Interviewer: The target is a bacterial chorismate mutase: MLNLDDVRKSIDEIDSNLIQLLAKRYSICREVAHYKKTNGIPMMQPNRVEEVKGRCARMAEEQSLSGDFARQLYTLIINEACRIEDVIIDGE

The starting nanobody, numbered sequentially along its chain, is: QVQLVETGGGLVQTGGSLRLSCKASGRTFEYYRMGWFRQAPGKERDFVAKILPIGGGTTYADSVKGRFTISRDNASNMVYLLMNNLKPEDTAVYYCAAAPSNVGMIKSNYDKLYWGQGTQVTVSS

Folding the sequences together gives this model.
């Protein structure tokens, strides 16, 4: 029998993990951006962005998720990563 | 190399509007961070606005927030600055700038940026 309170708790835990994974992803992005800035390495490029979105869409489809949804999700995720890189590049 | 040409400057009354355009020539325009700067007589060149190549994220100087809008069109290699509610203190030569992806749009890097020749904006009281 489905218990809505138990389902809600399970979803809440999943949502907490999603946020923690995003925070970890952005922490790594900050470390990489500092490294790139120090070593004169180019930041994220549009063609690399499309490669990441394509790979993530295929991974989503393998899990029976919509590829189009995954592309939209990673558009938001990558745009925020690029904002973070830009803040670091322009930091003094 | 990239070449930048600004147009759309002119004389406008206080409270008026202007739209500046910047045409970029050269390969890979979509990879550059683009921005607008301005220089009033006797002053240093100041940041006005920038727009990222990925996601279209924008940043504005506090003095222009809410009045100016930067945008870009990668298909036509154009950058725009829509200036509303203009004030006499906005009077300046406006410059379009382009930065490679690893070059910050900050004063210490101005010699590494690509610059246009500028367009005069004059706001009469």
């Amino acid at each position: 029998m489905l218990n809505l309170d138990d389902v809600r708790k399970s979803i809440d835990e999943i949502d907490s993990n999603l946020i923690q994974l995003l925070a970890k992803r952005y922490s790594i992005c900050r470390e990489v951006a500092h490294y790139k800035k120090t070593n004169g390495i180019p930041m994220m490029q549009p063609n690399r962005v499309e490669e990441v979105k394509g790979r993530c869409a295929r991974m989503a489809e393998e899990q029976s998720l919509s590829g189009d949804f995954a592309r939209q999700l990673y558009t938001l995720i990558i745009n925020e990563a690029c904002r973070i890189e830009d803040v670091i590049i322009d930091g003094e | 190399q990239v070449q930048l040409v600004e147009t759309g400057g002119g004389l406008v009354q206080t409270g008026g509007s202007l739209r500046l355009s910047c045409k970029a020539s050269g390969r890979t325009f979509e990879y550059y961070r683009m921005g607008w700067f301005r220089q009033a007589p006797g002053k240093e060149r100041d940041f006005v606005a920038k727009i990222l190549p990925i996601g279209g994220g924008t940043t504005y100087a506090d003095s222009v927030k809410g009045r100016f809008t930067i945008s870009r069109d990668n298909a036509s290699n154009m950058v725009y600055l829509l200036m509303n509610n203009l004030k006499p203190e906005d009077t300046a030569v406006y410059y379009c700038a382009a930065a490679p992806s690893n070059v910050g749009m900050i004063k210490s890097n101005y010699d590494k940026l690509y610059w246009g020749q500028g367009t005069q904006v004059t706001v009469s009281s």

Designer: Every structure and outcome here is predicted, and none rests on measured binding.

Interviewer: Should the nanobody mutant with Arg33Asn, Gly55Arg and Ser108Thr be considered a downgrade from the start?

Designer: Yes, a predicted downgrade. Binder Arg33, in CDR1, forms salt bridges with target Asp86 and Asp90 and rests against Ile89. The short, neutral asparagine cannot pair those charges, which may explain the loss. The mutant has no reliable placement, though, and the other replacements could contribute.

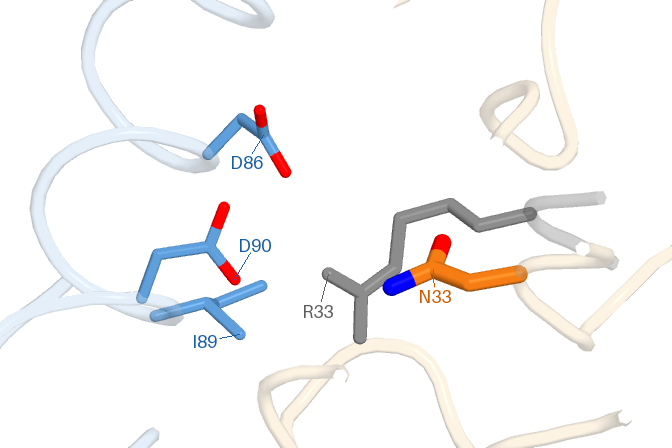
Arg33Asn near target Asp86, Ile89 and Asp90, with the old side chain gray, the new one orange and target residues blue. Dashes in these pictures mark polar contacts in a single prediction; the text counts only contacts that most of the models share.

Interviewer: Would ordering Ile54Glu with Asn102Asp give me a better binder?

Designer: No, a worse one is predicted, with an uncertain binding mode. Binder Ile54, in CDR2, nestles among target Met44, Gln45, Pro46, Val49 and Cys82, while Asn102, in CDR3, hydrogen-bonds to the target's Gly40 backbone. Glutamate probably suits that largely nonpolar patch poorly, and aspartate lacks asparagine's side-chain hydrogen-bond donor.

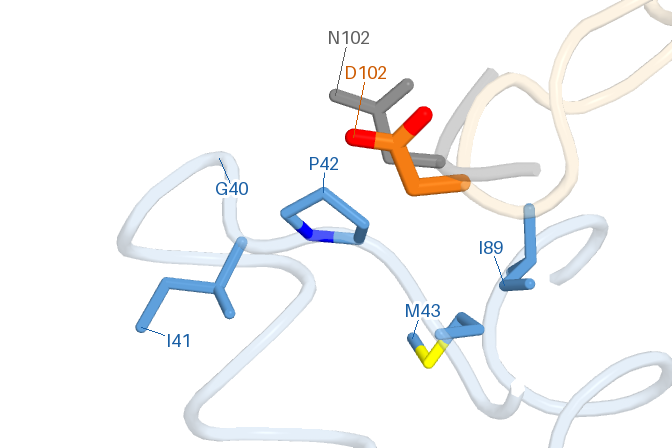
Asn102Asp laid onto the earlier pose, near target Gly40, Ile41 and Pro42.

Interviewer: Tell me if combining Lys50His, Leu52Tyr and Gly55His compromises binding.

Designer: Yes, predicted binding is compromised. Binder Lys50 also pairs with target Asp86 and Asp90, and binder Leu52 leans on that same Asp86. A mostly neutral histidine and bulkier neighbours may disrupt this part of CDR2, but the mutant's contacts cannot be assigned.

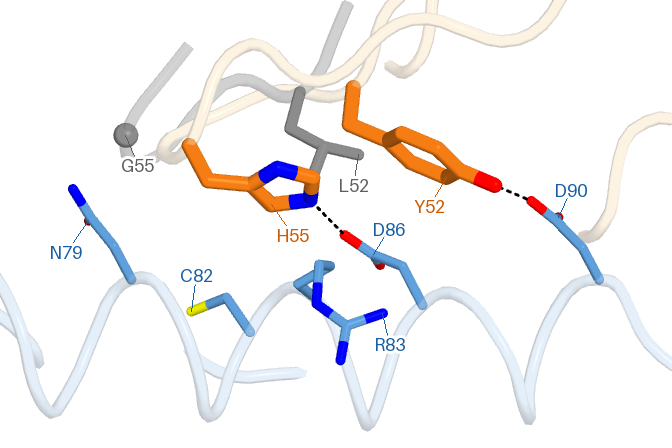
Leu52Tyr and Gly55His near target Asn79, Cys82 and Asp86.

Interviewer: I need a binder at least as good as the current lead. Does Lys50Tyr with Gly55Asn clear that bar?

Designer: No, it is predicted to fall short, and no convincing complex emerges. Tyrosine cannot replace lysine's salt bridges. Binder Gly55 only grazes target Asn79, but losing its flexibility could also matter.

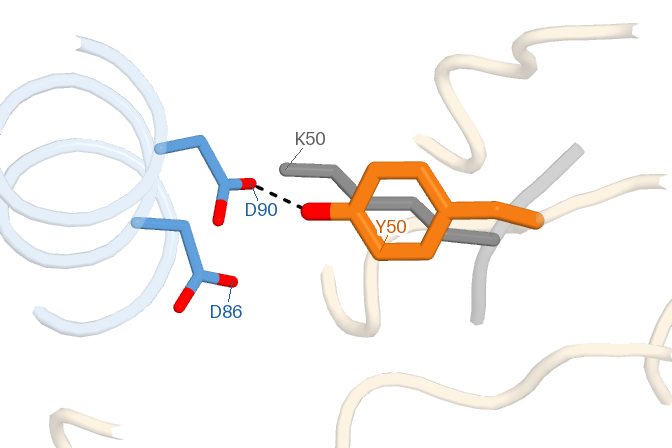
Lys50Tyr near target Asp86 and Asp90.

Interviewer: Predict the consequence of Tyr31Ser, Leu52Ile and Gly57Tyr for target engagement.

Designer: Probably stronger engagement, and this becomes the current lead. Binder position 31 trades packing against target Pro46 for a hydrogen bond to Gln45. Isoleucine keeps leucine's contact with target Asp86 and adds Cys82. The new tyrosine lies against target Arg83, where glycine has no lasting contact. Broader CDR2 packing plausibly helps, though no single replacement can take the credit.

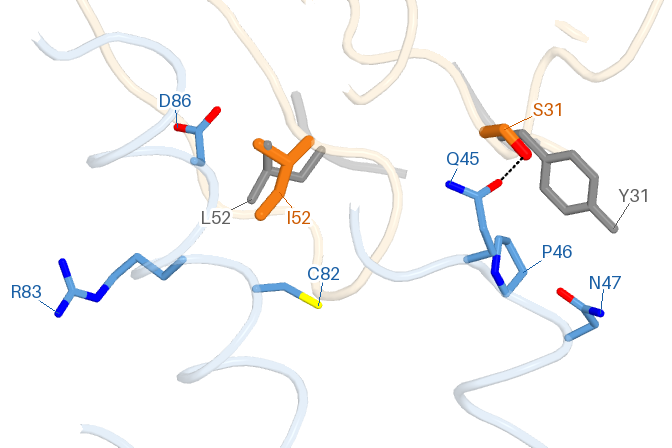
Leu52Ile and Tyr31Ser near target Gln45, Pro46, Cys82 and Asp86.

Interviewer: Is Ile52Tyr with Tyr57Trp a downgrade from the current lead?

Designer: Yes, a large predicted downgrade. Binder Tyr52 still meets target Cys82 and Asp86 and adds a hydrogen bond to Glu85, while binder Trp57 stays against target Arg83. The contacts don't explain the drop; the larger rings may be hard to accommodate.

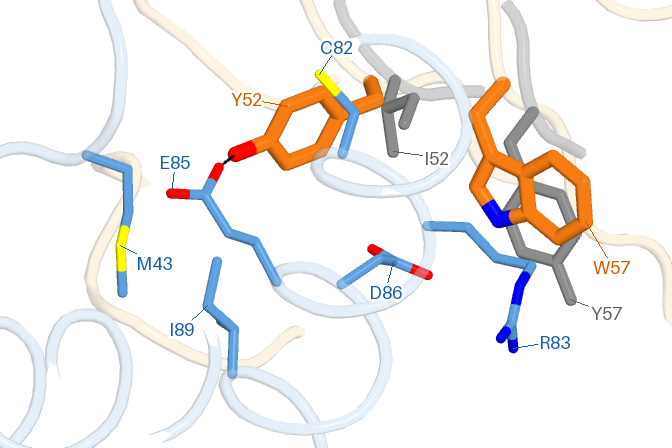
Ile52Tyr and Tyr57Trp near target Cys82, Arg83, Glu85 and Asp86.

Interviewer: Would Arg33Tyr with Lys50Tyr give me a better binder than I have now?

Designer: No, it is predicted to be far worse, with no dependable pose. Both positive partners of target Asp86 and Asp90 disappear, and tyrosine hydroxyls are presumably poor substitutes for charge.

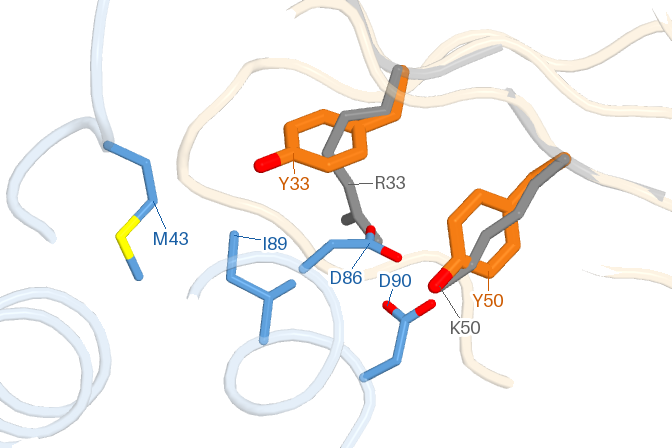
Arg33Tyr and Lys50Tyr laid onto the earlier pose, near target Asp86, Ile89 and Asp90.

Interviewer: Tell me if Asn109Asp with Asp111Ser compromises binding.

Designer: It doesn't; it strengthens predicted binding, and both replacements carry forward. Neither CDR3 position touches the target consistently, before or after, and binder Ser31 even loses its hydrogen bond to target Gln45. The contacts leave the gain unexplained, although an effect on loop shape is possible.

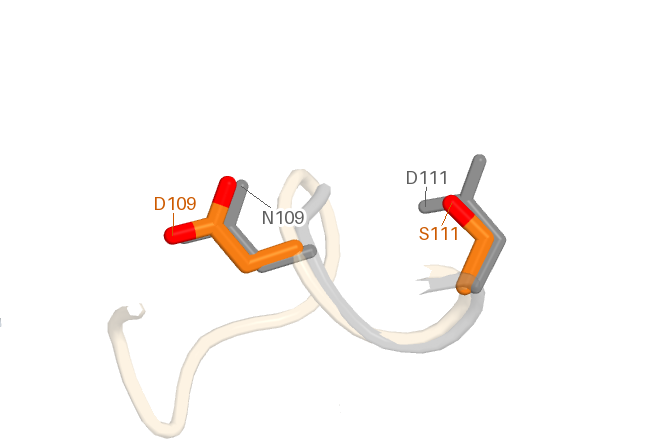
Asn109Asp and Asp111Ser, with no target residue close enough to draw.

Interviewer: Does Ser31Asp with Ser101Thr at least match the current lead?

Designer: No, it is expected to fall short. Binder position 31 only brushes target Gln45 and Pro46 either way. Binder Ser101 sits against target Pro42, whereas threonine merely skims Pro42, Met43, Gln45 and Ile89. Its extra methyl group may spoil a close fit, though the aspartate could share the blame.

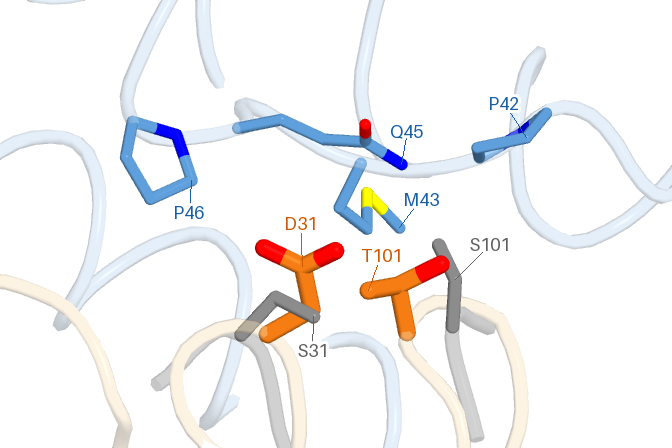
Ser101Thr and Ser31Asp near target Pro42, Met43, Gln45 and Pro46.

Interviewer: What do you predict for target engagement with Gly104Pro and Ser108Pro?

Designer: Probably stronger engagement, so both join the current lead. Binder Gly104 scarcely reaches target Ile89 and Asp90, while proline's nonpolar ring settles against Ile89. Position 108 has no stable contact in either form.

Elsewhere, binder Glu30 gains packing against target Pro46, Ser31 recovers its hydrogen bond to target Gln45, and Ser101 shifts from target Pro42 to Met43. Proline restricts the backbone, so the pair may hold CDR3 in a suitable shape.

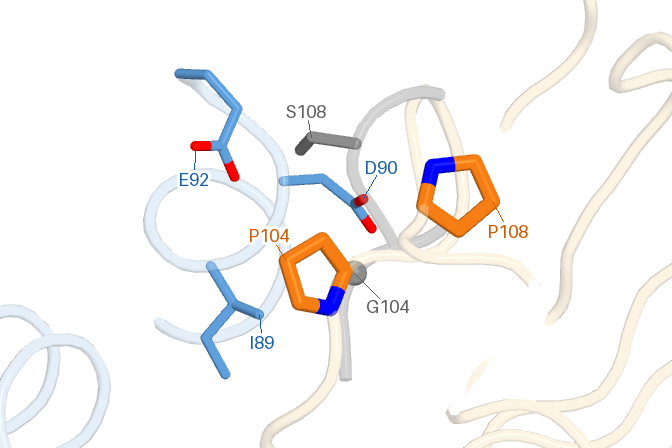
Gly104Pro and Ser108Pro near target Ile89, Asp90 and Glu92.

Interviewer: Should we count the mutant with Lys50Ser, Ile52Phe and Val103Thr as a downgrade?

Designer: Yes, a severe one is predicted, and its position on the target is unresolved. Serine gives up the lysine's salt bridges, and phenylalanine may crowd target Cys82 and Asp86. Binder Val103 has only a glancing contact with target Ile89, making it a less obvious suspect.

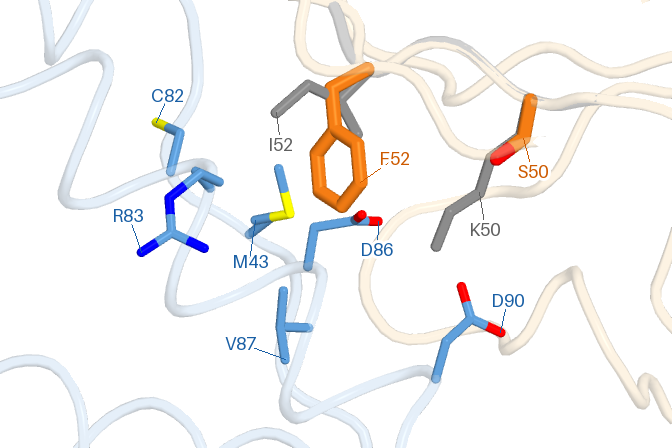
Ile52Phe and Lys50Ser laid onto the earlier pose, near target Cys82, Asp86 and Asp90.

Interviewer: Would ordering Pro53Gly with Ile106Leu get me a better binder?

Designer: No, an equivalent one is predicted, so the current lead stays. Binder position 53 makes no persistent contact either way. Leucine preserves isoleucine's packing and backbone hydrogen bond with target Asp90, as one might expect from so similar a side chain.

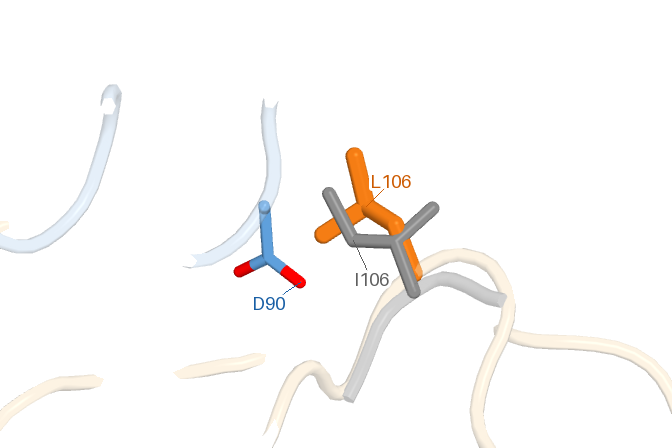
Ile106Leu beside target Asp90.

Interviewer: Do Ser31Gln, Pro53Ile and Tyr57Ile together compromise binding?

Designer: Yes, predicted binding is badly compromised. The longer glutamine loses serine's hydrogen bond to target Gln45, and binder Asn102 loses its packing against target Ile41. Binder Ile57 keeps the contact with target Arg83, while Ile53 and Arg33 gain packing against target Pro46 and Met43, respectively. The added contacts apparently cannot make up for the other changes.

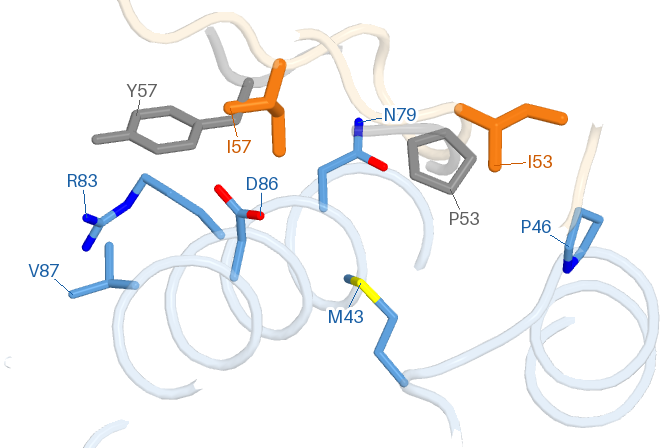
Tyr57Ile and Pro53Ile near target Met43, Pro46 and Arg83.

Interviewer: My bar is still the current lead. Does the mutant with Ser31Asn, Ile52Leu and Pro104Gly clear it?

Designer: No, it is predicted to fall far short. Asparagine keeps the hydrogen bond to target Gln45 and adds packing against Pro46. However, leucine loses target Cys82, glycine loosens the contact with target Ile89, and binder Asn102 slips off target Ile41. The lost packing probably outweighs the gain.

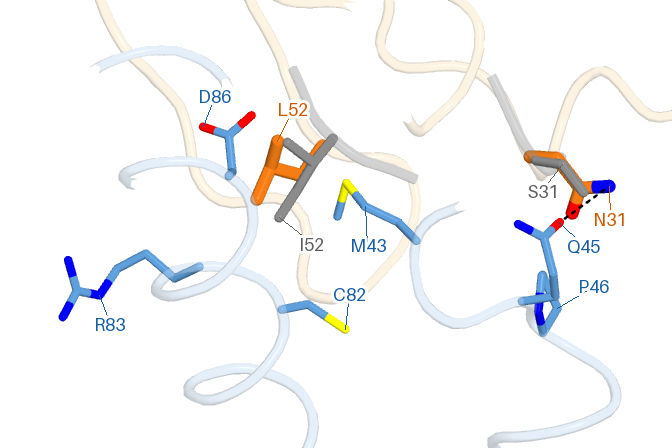
Ile52Leu and Ser31Asn near target Gln45, Pro46, Cys82 and Asp86.

Interviewer: Predict how Lys50Arg, Ile54Met and Met105Lys affect engagement.

Designer: Probably much weaker engagement, with no trustworthy arrangement to inspect. Arginine keeps the charge facing the target's aspartates but changes its geometry, and flexible methionine may fit the nonpolar patch less well than branched isoleucine. Binder Met105 bonds to target Asp90 through its backbone, which lysine could also do. The cause remains open.

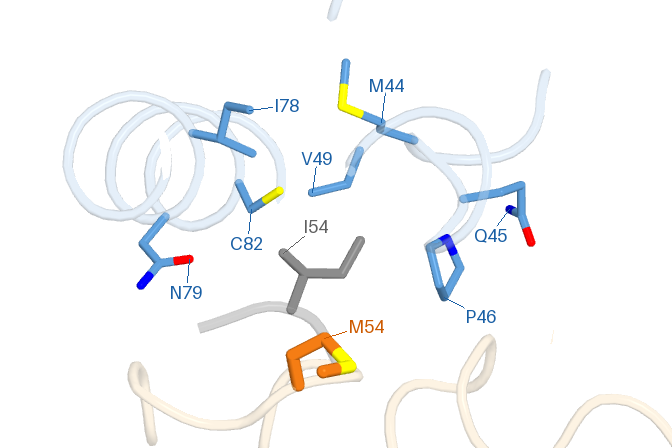
Ile54Met laid onto the earlier pose, near target Met44, Pro46, Val49 and Cys82.

Interviewer: Should Asn102Gln with Pro104Met be considered a downgrade?

Designer: Yes, a predicted downgrade. Binder Asn102 hydrogen-bonds to the target's Gly40 backbone and lies against Ile41 and Pro42; glutamine, one carbon longer, only rests on Gly40. Methionine meets target Asp90 instead of Ile89, and binder Arg33 gains contact with target Met43. The longer side chains seem to fit this stretch less well.

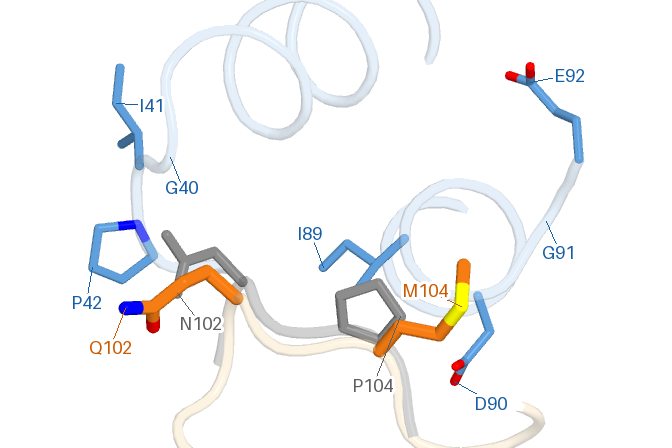
Asn102Gln and Pro104Met near target Gly40, Ile41, Pro42, Ile89 and Asp90.

Interviewer: Which design is best overall?

Designer: The one carrying Tyr31Ser, Leu52Ile, Gly57Tyr, Gly104Pro, Ser108Pro, Asn109Asp and Asp111Ser. It is predicted to be far better than the start, with moderate confidence in its interface.

Its sequence is: QVQLVETGGGLVQTGGSLRLSCKASGRTFESYRMGWFRQAPGKERDFVAKIIPIGGYTTYADSVKGRFTISRDNASNMVYLLMNNLKPEDTAVYYCAAAPSNVPMIKPDYSKLYWGQGTQVTVSS

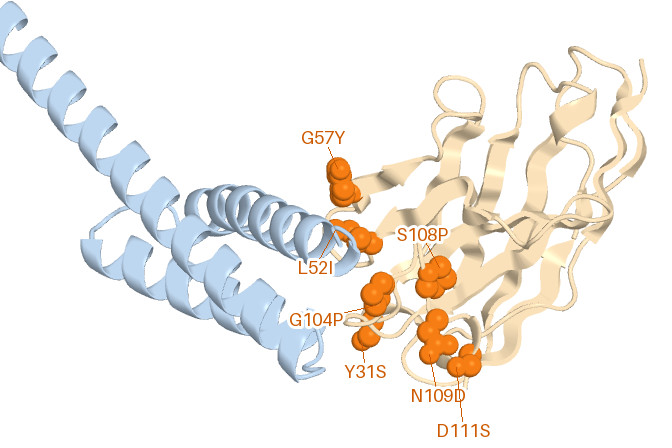
The final complex, with the target pale blue, the binder pale orange and side chains that differ from the start as orange spheres.

Interviewer: What does this target want from a binder?

Designer: The predictions favor positive charges, binder Arg33 and Lys50, opposite target Asp86 and Asp90, with the backbone of binder residues 105 and 106 also bonding to that Asp90. In CDR2 they favor branched nonpolar side chains, Ile52 at target Cys82 and Ile54 in the patch around target Pro46 and Val49, plus Tyr57 against target Arg83.

Short polar side chains suit the target's loop: binder Ser31, Ser101 and Asn102 hydrogen-bond to target Gln45 and the backbones of Met43 and Gly40, respectively. Binder Pro104 supplies compact, rigid packing against target Ile89.

The predictions argue against removing those positive charges, putting an acid at binder position 54 or an aromatic ring at 52, and lengthening 102 and 104. Because every mutant combines replacements, each preference for a single position remains an inference.